Reshaping a nanobody against a Phaeodactylibacter protein

The starting design is a 118-residue nanobody with no reliably predicted placement on its target, a secretion system C-terminal sorting domain-containing protein from Phaeodactylibacter. All structures and binding changes here are computed, not measured.

Target: MKTLLLFVTILGLAATANPYASNHLQSEETLGGSITVENVVVLLTTTNDPSENILTIEVYDGAMVVMSFTGCGASVCRNNISLLANGTYSVVVTTDAGSFSGGITK

Starting binder: EVQLVESGGGLVQPGGSLRLSCAASGFTISRYMMSWVRQAPGKGLEWIGRIGAIDIAIYNPSLKSLVTISRDNSKNTLYLQMNSLRAEDTATYYCARSNGGFFSFDYWGQGTTVTVSS

Numbering is sequential along each chain, not an antibody scheme. Each candidate modifies the incumbent, the best design so far, and is compared with it. Residues are the binder's unless marked as the target's.

Problem: G100, in CDR3, has no settled contacts. Is G100P enhancing, neutral or detrimental for affinity?

Solution: Enhancing, by prediction, and it becomes the incumbent. P100 rests against target Y60, A63 and S90. Proline probably stiffens the loop while offering a compact nonpolar surface.

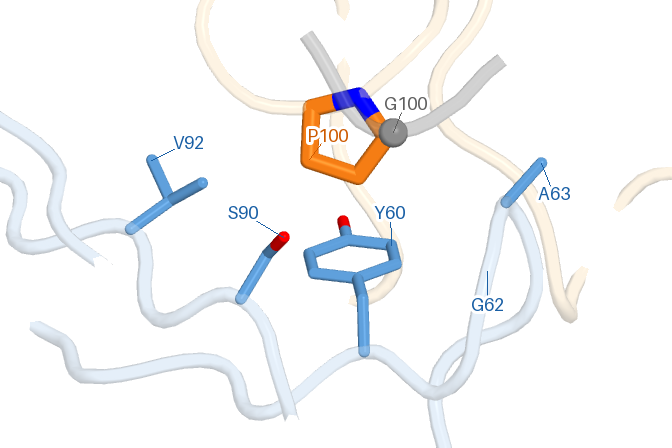
G100P near target Y60, A63 and S90, with the old residue gray, the new orange and the target blue. Each close-up shows one of several predicted models, with close polar atoms joined by dashes; the text counts only contacts that most of the models share.

Problem: Y32, in CDR1, lies against target A63 and M64. What does Y32M do to affinity?

Solution: Predicted affinity holds steady, and the incumbent stays. Methionine keeps both partners in a shifted pose, suggesting they need no aromatic ring.

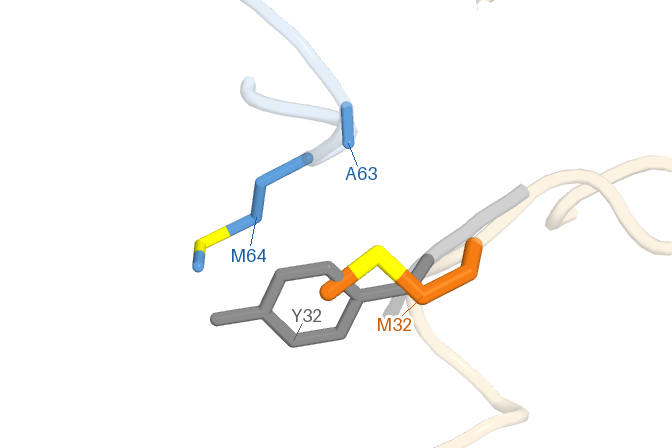
Y32M beside target A63 and M64.

Problem: In CDR2, G52 grazes target E58 and Y60, while I54 contacts target T56, E58, S68 and T70. CDR3's N99 brushes target A63. What verdict does G52R+I54H+N99Q earn?

Solution: Very unfavourable; predicted binding falls sharply, and no dependable pose remains. Crowding around CDR2 is one possible cause.

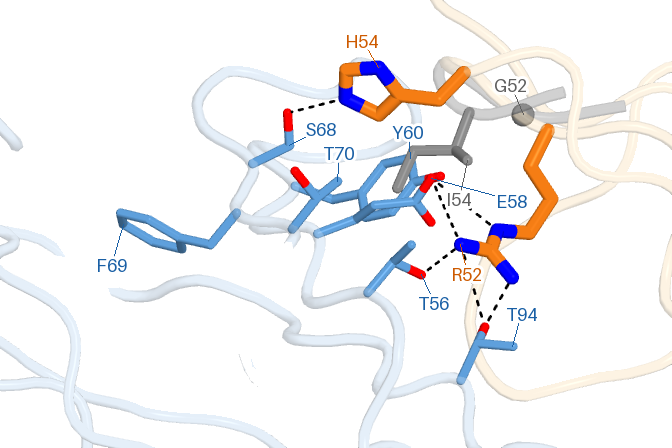
I54H and G52R near target T56, E58 and S68.

Problem: A53 touches target V65 and hydrogen-bonds through its backbone to target E58. I58 meets target T94, and P100 meets target Y60, A63 and S90. How does A53V+I58S+P100G affect the bound state?

Solution: The modelled complex is greatly destabilised and loses its defined placement. Removing the helpful proline may be enough to explain this.

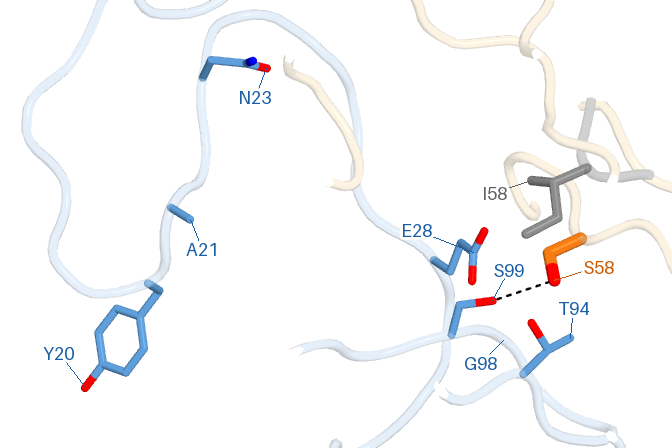
I58S near target T94, G98 and S99.

Problem: In CDR3, P100 sits against target Y60, F103 against target L13 and S104 against target T9. Does P100G+F103L+S104A leave binding unchanged?

Solution: No, predicted binding goes down and the pose becomes uncertain. A more flexible loop is again the suspect.

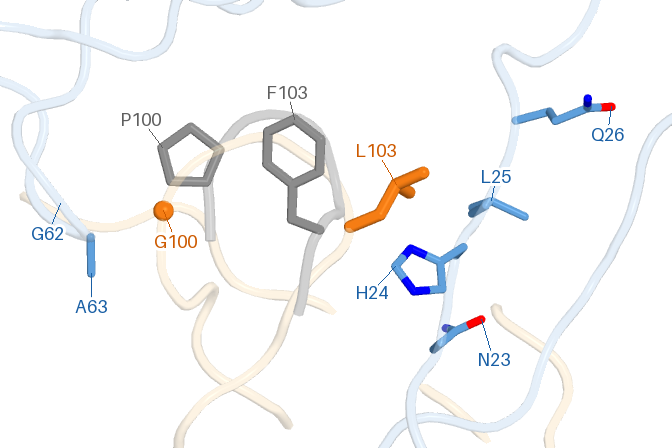
F103L and P100G near target L25, G62 and A63, with the old binder overlaid on the new pose.

Problem: I56, in CDR2, skims target T56 and T94. How would you classify I56Y?

Solution: Neutral in the model, so it is set aside. Tyrosine reaches target L55 and T94, but the shifted binder loses target T9, L13 and Y20, perhaps cancelling the gain.

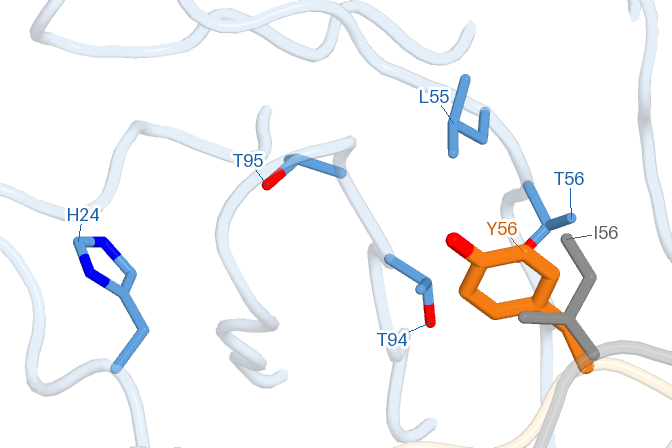
I56Y beside target L55, T56 and T94.

Problem: R50, in CDR2, hydrogen-bonds to target S99. What does R50Q do to affinity?

Solution: Nothing meaningful is predicted, and arginine stays. Glutamine only brushes target Y20 and S99, so the hydrogen bond appears dispensable.

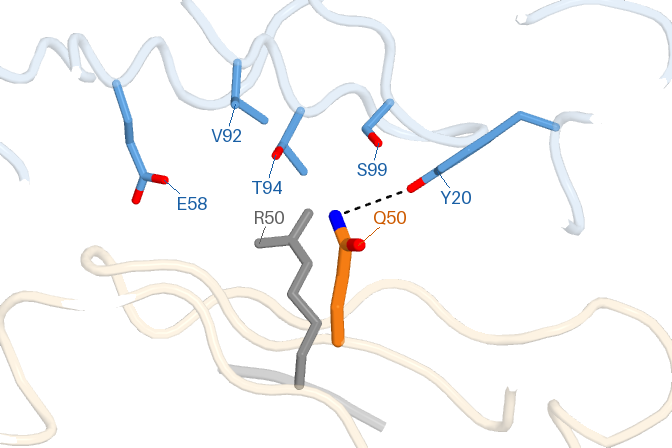
R50Q near target Y20 and S99.

Problem: G52 grazes target E58 and Y60, N99 grazes target A63, P100 leans on target Y60, and Y107 has no steady partner. What is the verdict on G52H+N99L+P100F+Y107F?

Solution: Strongly unfavourable for predicted binding, with no trustworthy pose. Added bulk at 52 or lost rigidity at 100 could be responsible.

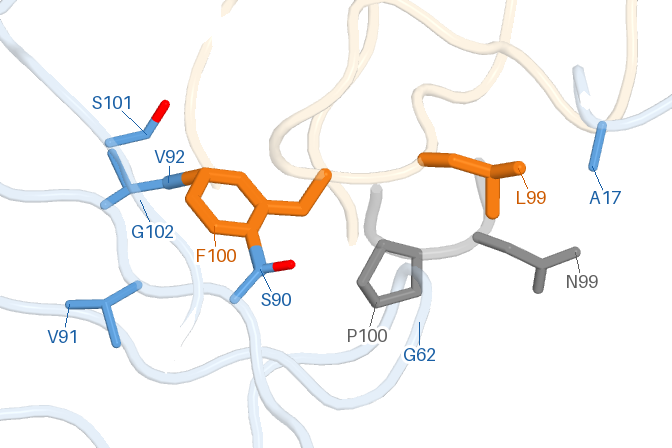
P100F and N99L near target G62, S90 and V92.

Problem: CDR1's R31 touches target M64 and hydrogen-bonds to target V65. I58 meets target T94, and G101 skims target V92 and S101. How does R31K+I58S+G101P affect the bound state?

Solution: The modelled complex is stabilised, and all three replacements carry forward. K31 keeps the backbone pairing with target V65, S58 hydrogen-bonds to target S99, and P101 lightly touches target S101. The new bond or a stiffer CDR3 may help, though neither is isolated.

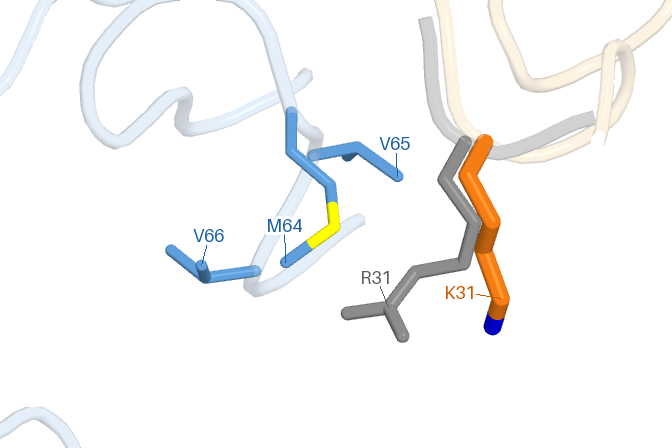
R31K beside target M64 and V65.

Problem: I56 contacts target T56. N99 touches target A63, which S98 only grazes, and F102 covers target V92, S99, F100 and S101. Does I56Y+S98D+N99Y+F102D leave binding unchanged?

Solution: No, predicted binding goes up, giving a new incumbent. Y56 adds target L55, Y99 spans target G62 and A63, D98 remains marginal, and D102 disengages. Meanwhile, P100 gains a backbone hydrogen bond to target S90, and P101 settles onto target S101 and G102. Better seating of the prolines may outweigh the lost phenylalanine contacts.

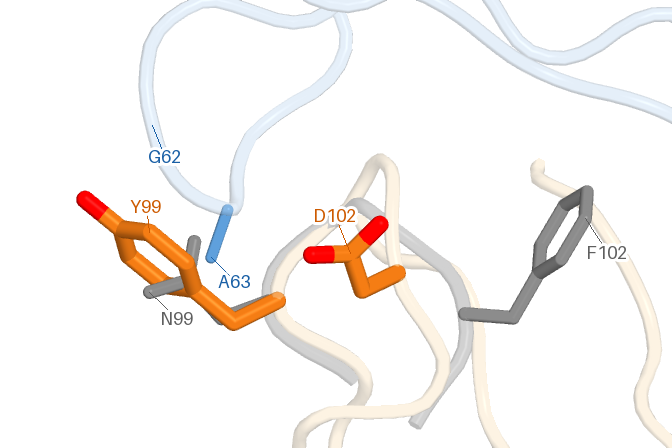
F102D and N99Y with target G62 and A63, the old binder overlaid on the new pose.

Problem: Y59's backbone hydrogen-bonds to target E28, and R97 grazes target A63. How would you classify Y59R+R97Y?

Solution: Highly detrimental in the prediction, leaving no settled pose. These sparse contacts do not explain so large a loss.

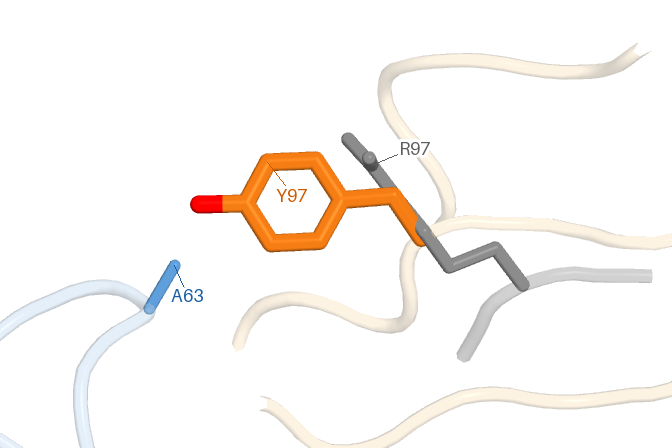
R97Y near target A63.

Problem: P101 lies against target S90, S101 and G102, with a backbone hydrogen bond to target S101. What does P101I do to affinity?

Solution: It lowers predicted affinity sharply. Isoleucine still touches target S90 and G102, but both 100 and 101 lose their backbone hydrogen bonds. Proline's backbone geometry seems to matter more than hydrophobic bulk.

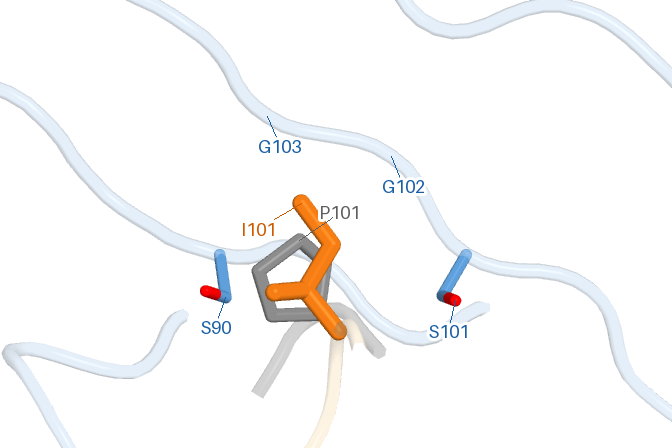
P101I beside target S90, S101 and G102.

Problem: Y56 touches target L55 and T56. P100 contacts target Y60 and V92 and hydrogen-bonds to target S90. What verdict does Y56I+P100G earn?

Solution: Very unfavourable; predicted binding drops steeply. I56 keeps only target T56, and G100 merely brushes target G62. Since exchanging isoleucine for tyrosine alone is neutral in an earlier candidate, the lost proline is the likelier cause.

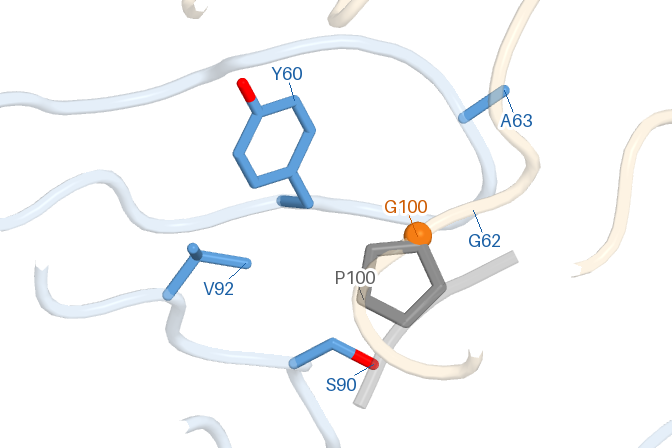
P100G near target Y60, S90 and V92.

Problem: I54 contacts target T56, E58, S68 and T70. Y99 covers target G62 and A63, P100 covers target Y60 and V92, and S104 has no steady partner. How does I54W+Y99R+P100I+S104G affect the bound state?

Solution: The modelled complex is severely destabilised, without a reliable placement. Tryptophan may be too large at 54, but the CDR3 replacements could equally be to blame.

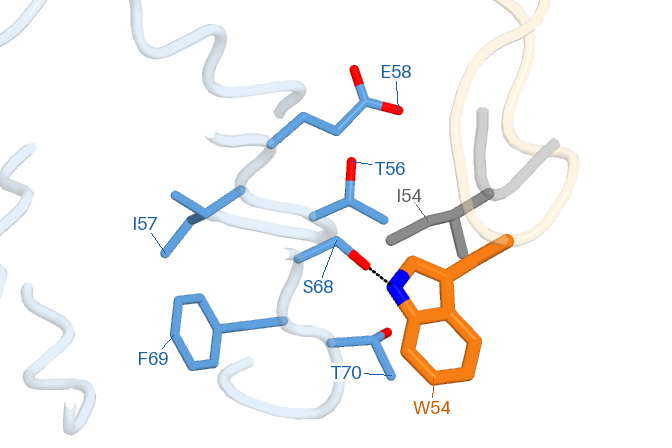
I54W near target T56, E58, S68 and T70.

Problem: M33, in CDR1, rests on target Y60 and V92. Does M33L leave binding unchanged?

Solution: Yes, predicted binding is about the same, and the incumbent stays. Leucine keeps both contacts, as might be expected of a similarly sized nonpolar side chain.

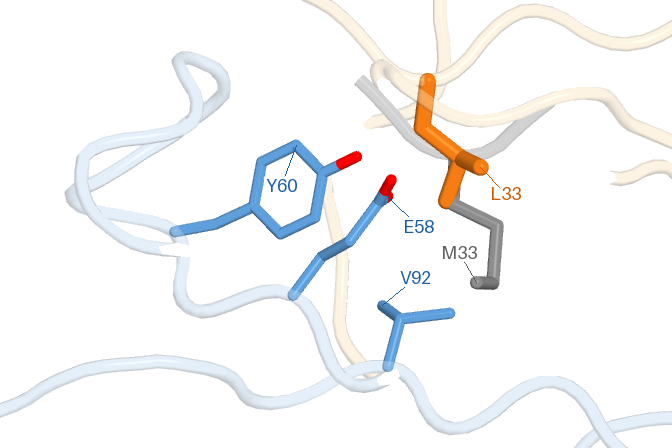
M33L beside target Y60 and V92.

Problem: K31 touches target M64 and pairs its backbone with target V65, while G52 grazes target E58 and Y60. How would you classify K31Y+G52R?

Solution: Strongly detrimental to predicted affinity. Y31 keeps the pairing, and R52 gains a salt bridge with target E58 and hydrogen bonds to target T94 and S99. However, M33 loses target Y60 and V92. Arginine probably wedges the binder off that hydrophobic patch, costing more than its polar bonds repay.

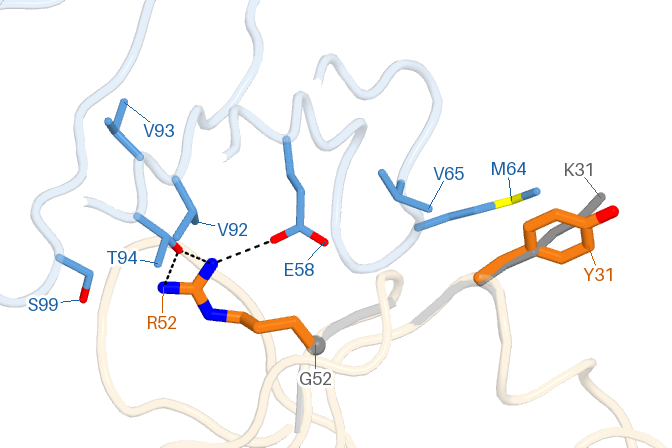
K31Y and G52R near target E58, M64 and V65, with the old binder overlaid on the new pose.

Problem: K31 engages target M64 and V65, whereas CDR3's F105 has no steady partner. What does K31F+F105H do to affinity?

Solution: Predicted affinity holds steady, so neither is kept. F31 preserves the backbone pairing, and H105 stays unengaged. Tolerance of a ring at 31 further implicates G52R in the preceding loss.

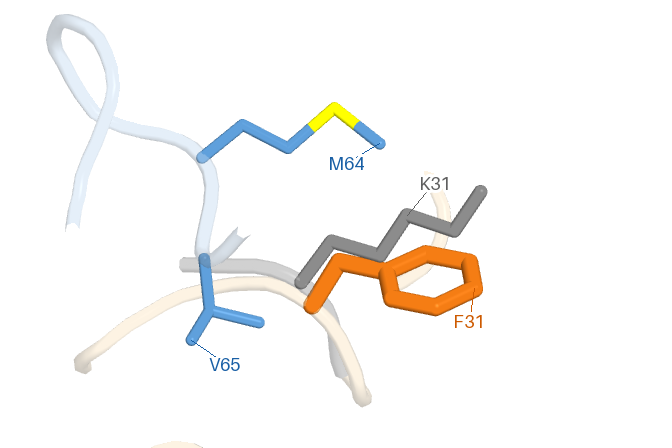
K31F beside target M64 and V65.

Problem: D98 grazes target A63, Y99 covers target G62 and A63, and P100 and P101 together span target Y60, S90, V92, S101 and G102. What is the verdict on D98S+Y99N+P100G+P101G?

Solution: Very unfavourable; predicted binding falls far. Only glancing contacts and G101's backbone hydrogen bond to target S101 remain along this stretch, which presumably loses both rigidity and packing surface.

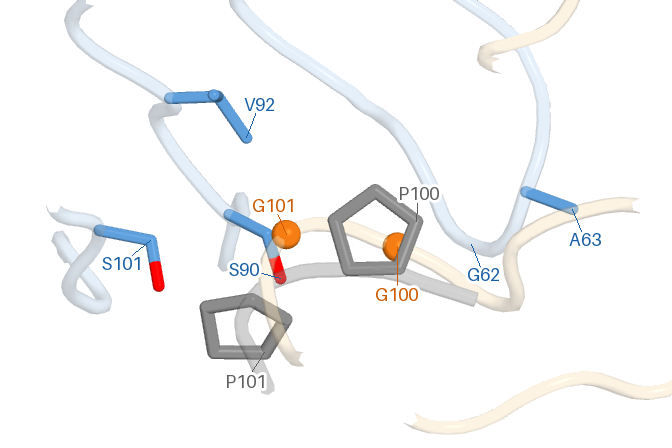
P100G and P101G near target S90, V92 and S101, with the old binder overlaid on the new pose.

Problem: M33 rests on target Y60 and V92, and I54 on target T56, E58, S68 and T70. How does M33L+I54L affect the bound state?

Solution: The modelled complex is stabilised, and both replacements are kept. The leucines retain those partners, while Y56 gains target T94 and P100 adds packing against target S90. Because M33L alone is neutral, I54L probably improves the fit, by itself or together with L33.

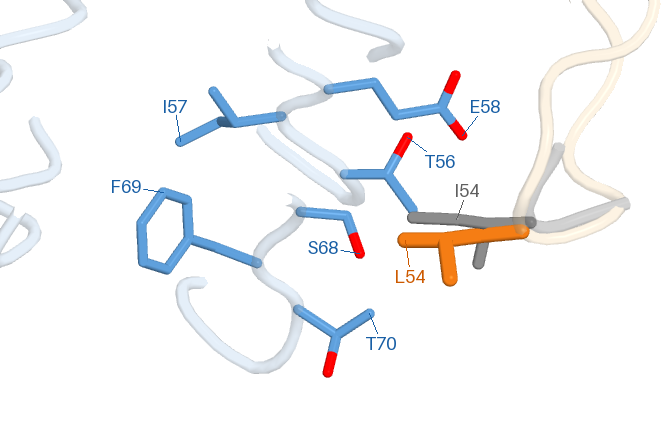
I54L near target T56, E58, S68 and T70.

This candidate is the best overall, with a confidently modelled interface and far better predicted binding than the start. It carries R31K+M33L+I54L+I56Y+I58S+S98D+N99Y+G100P+G101P+F102D.

Final binder: EVQLVESGGGLVQPGGSLRLSCAASGFTISKYLMSWVRQAPGKGLEWIGRIGALDYASYNPSLKSLVTISRDNSKNTLYLQMNSLRAEDTATYYCARDYPPDFSFDYWGQGTTVTVSS

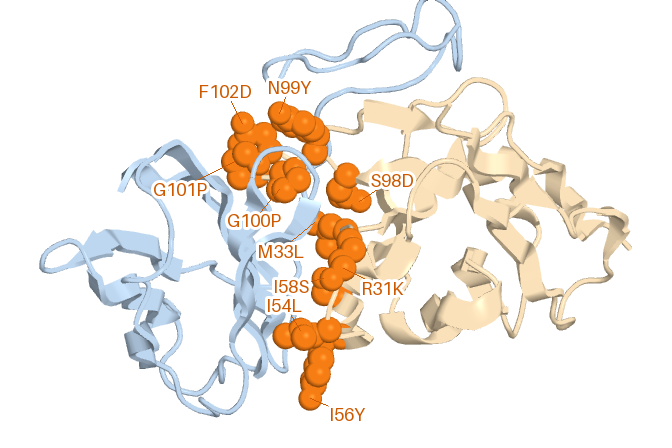
The final complex, with the target pale blue, the binder pale orange and side chains changed from the start as orange spheres.

Above all, the predictions favour prolines at binder positions 100 and 101, lying across target Y60, V92 and G102 and hydrogen-bonding through the backbone to target S90 and S101. They also favour medium-sized nonpolar side chains: leucine or methionine at 33 against target Y60 and V92, and leucine at 54, whose backbone joins that of A53 in bonding to target E58.

Position 31 pairs with target V65 through its backbone and accepts lysine or phenylalanine. Y56, S58 and Y99 extend the interface, although their predicted benefit appears only in combinations. The predictions argue against replacing either proline, enlarging G52, or combining Y59R with R97Y, and they give no support to a ring at 54. Even a new salt bridge looks a poor trade if it displaces the packing on target Y60 and V92.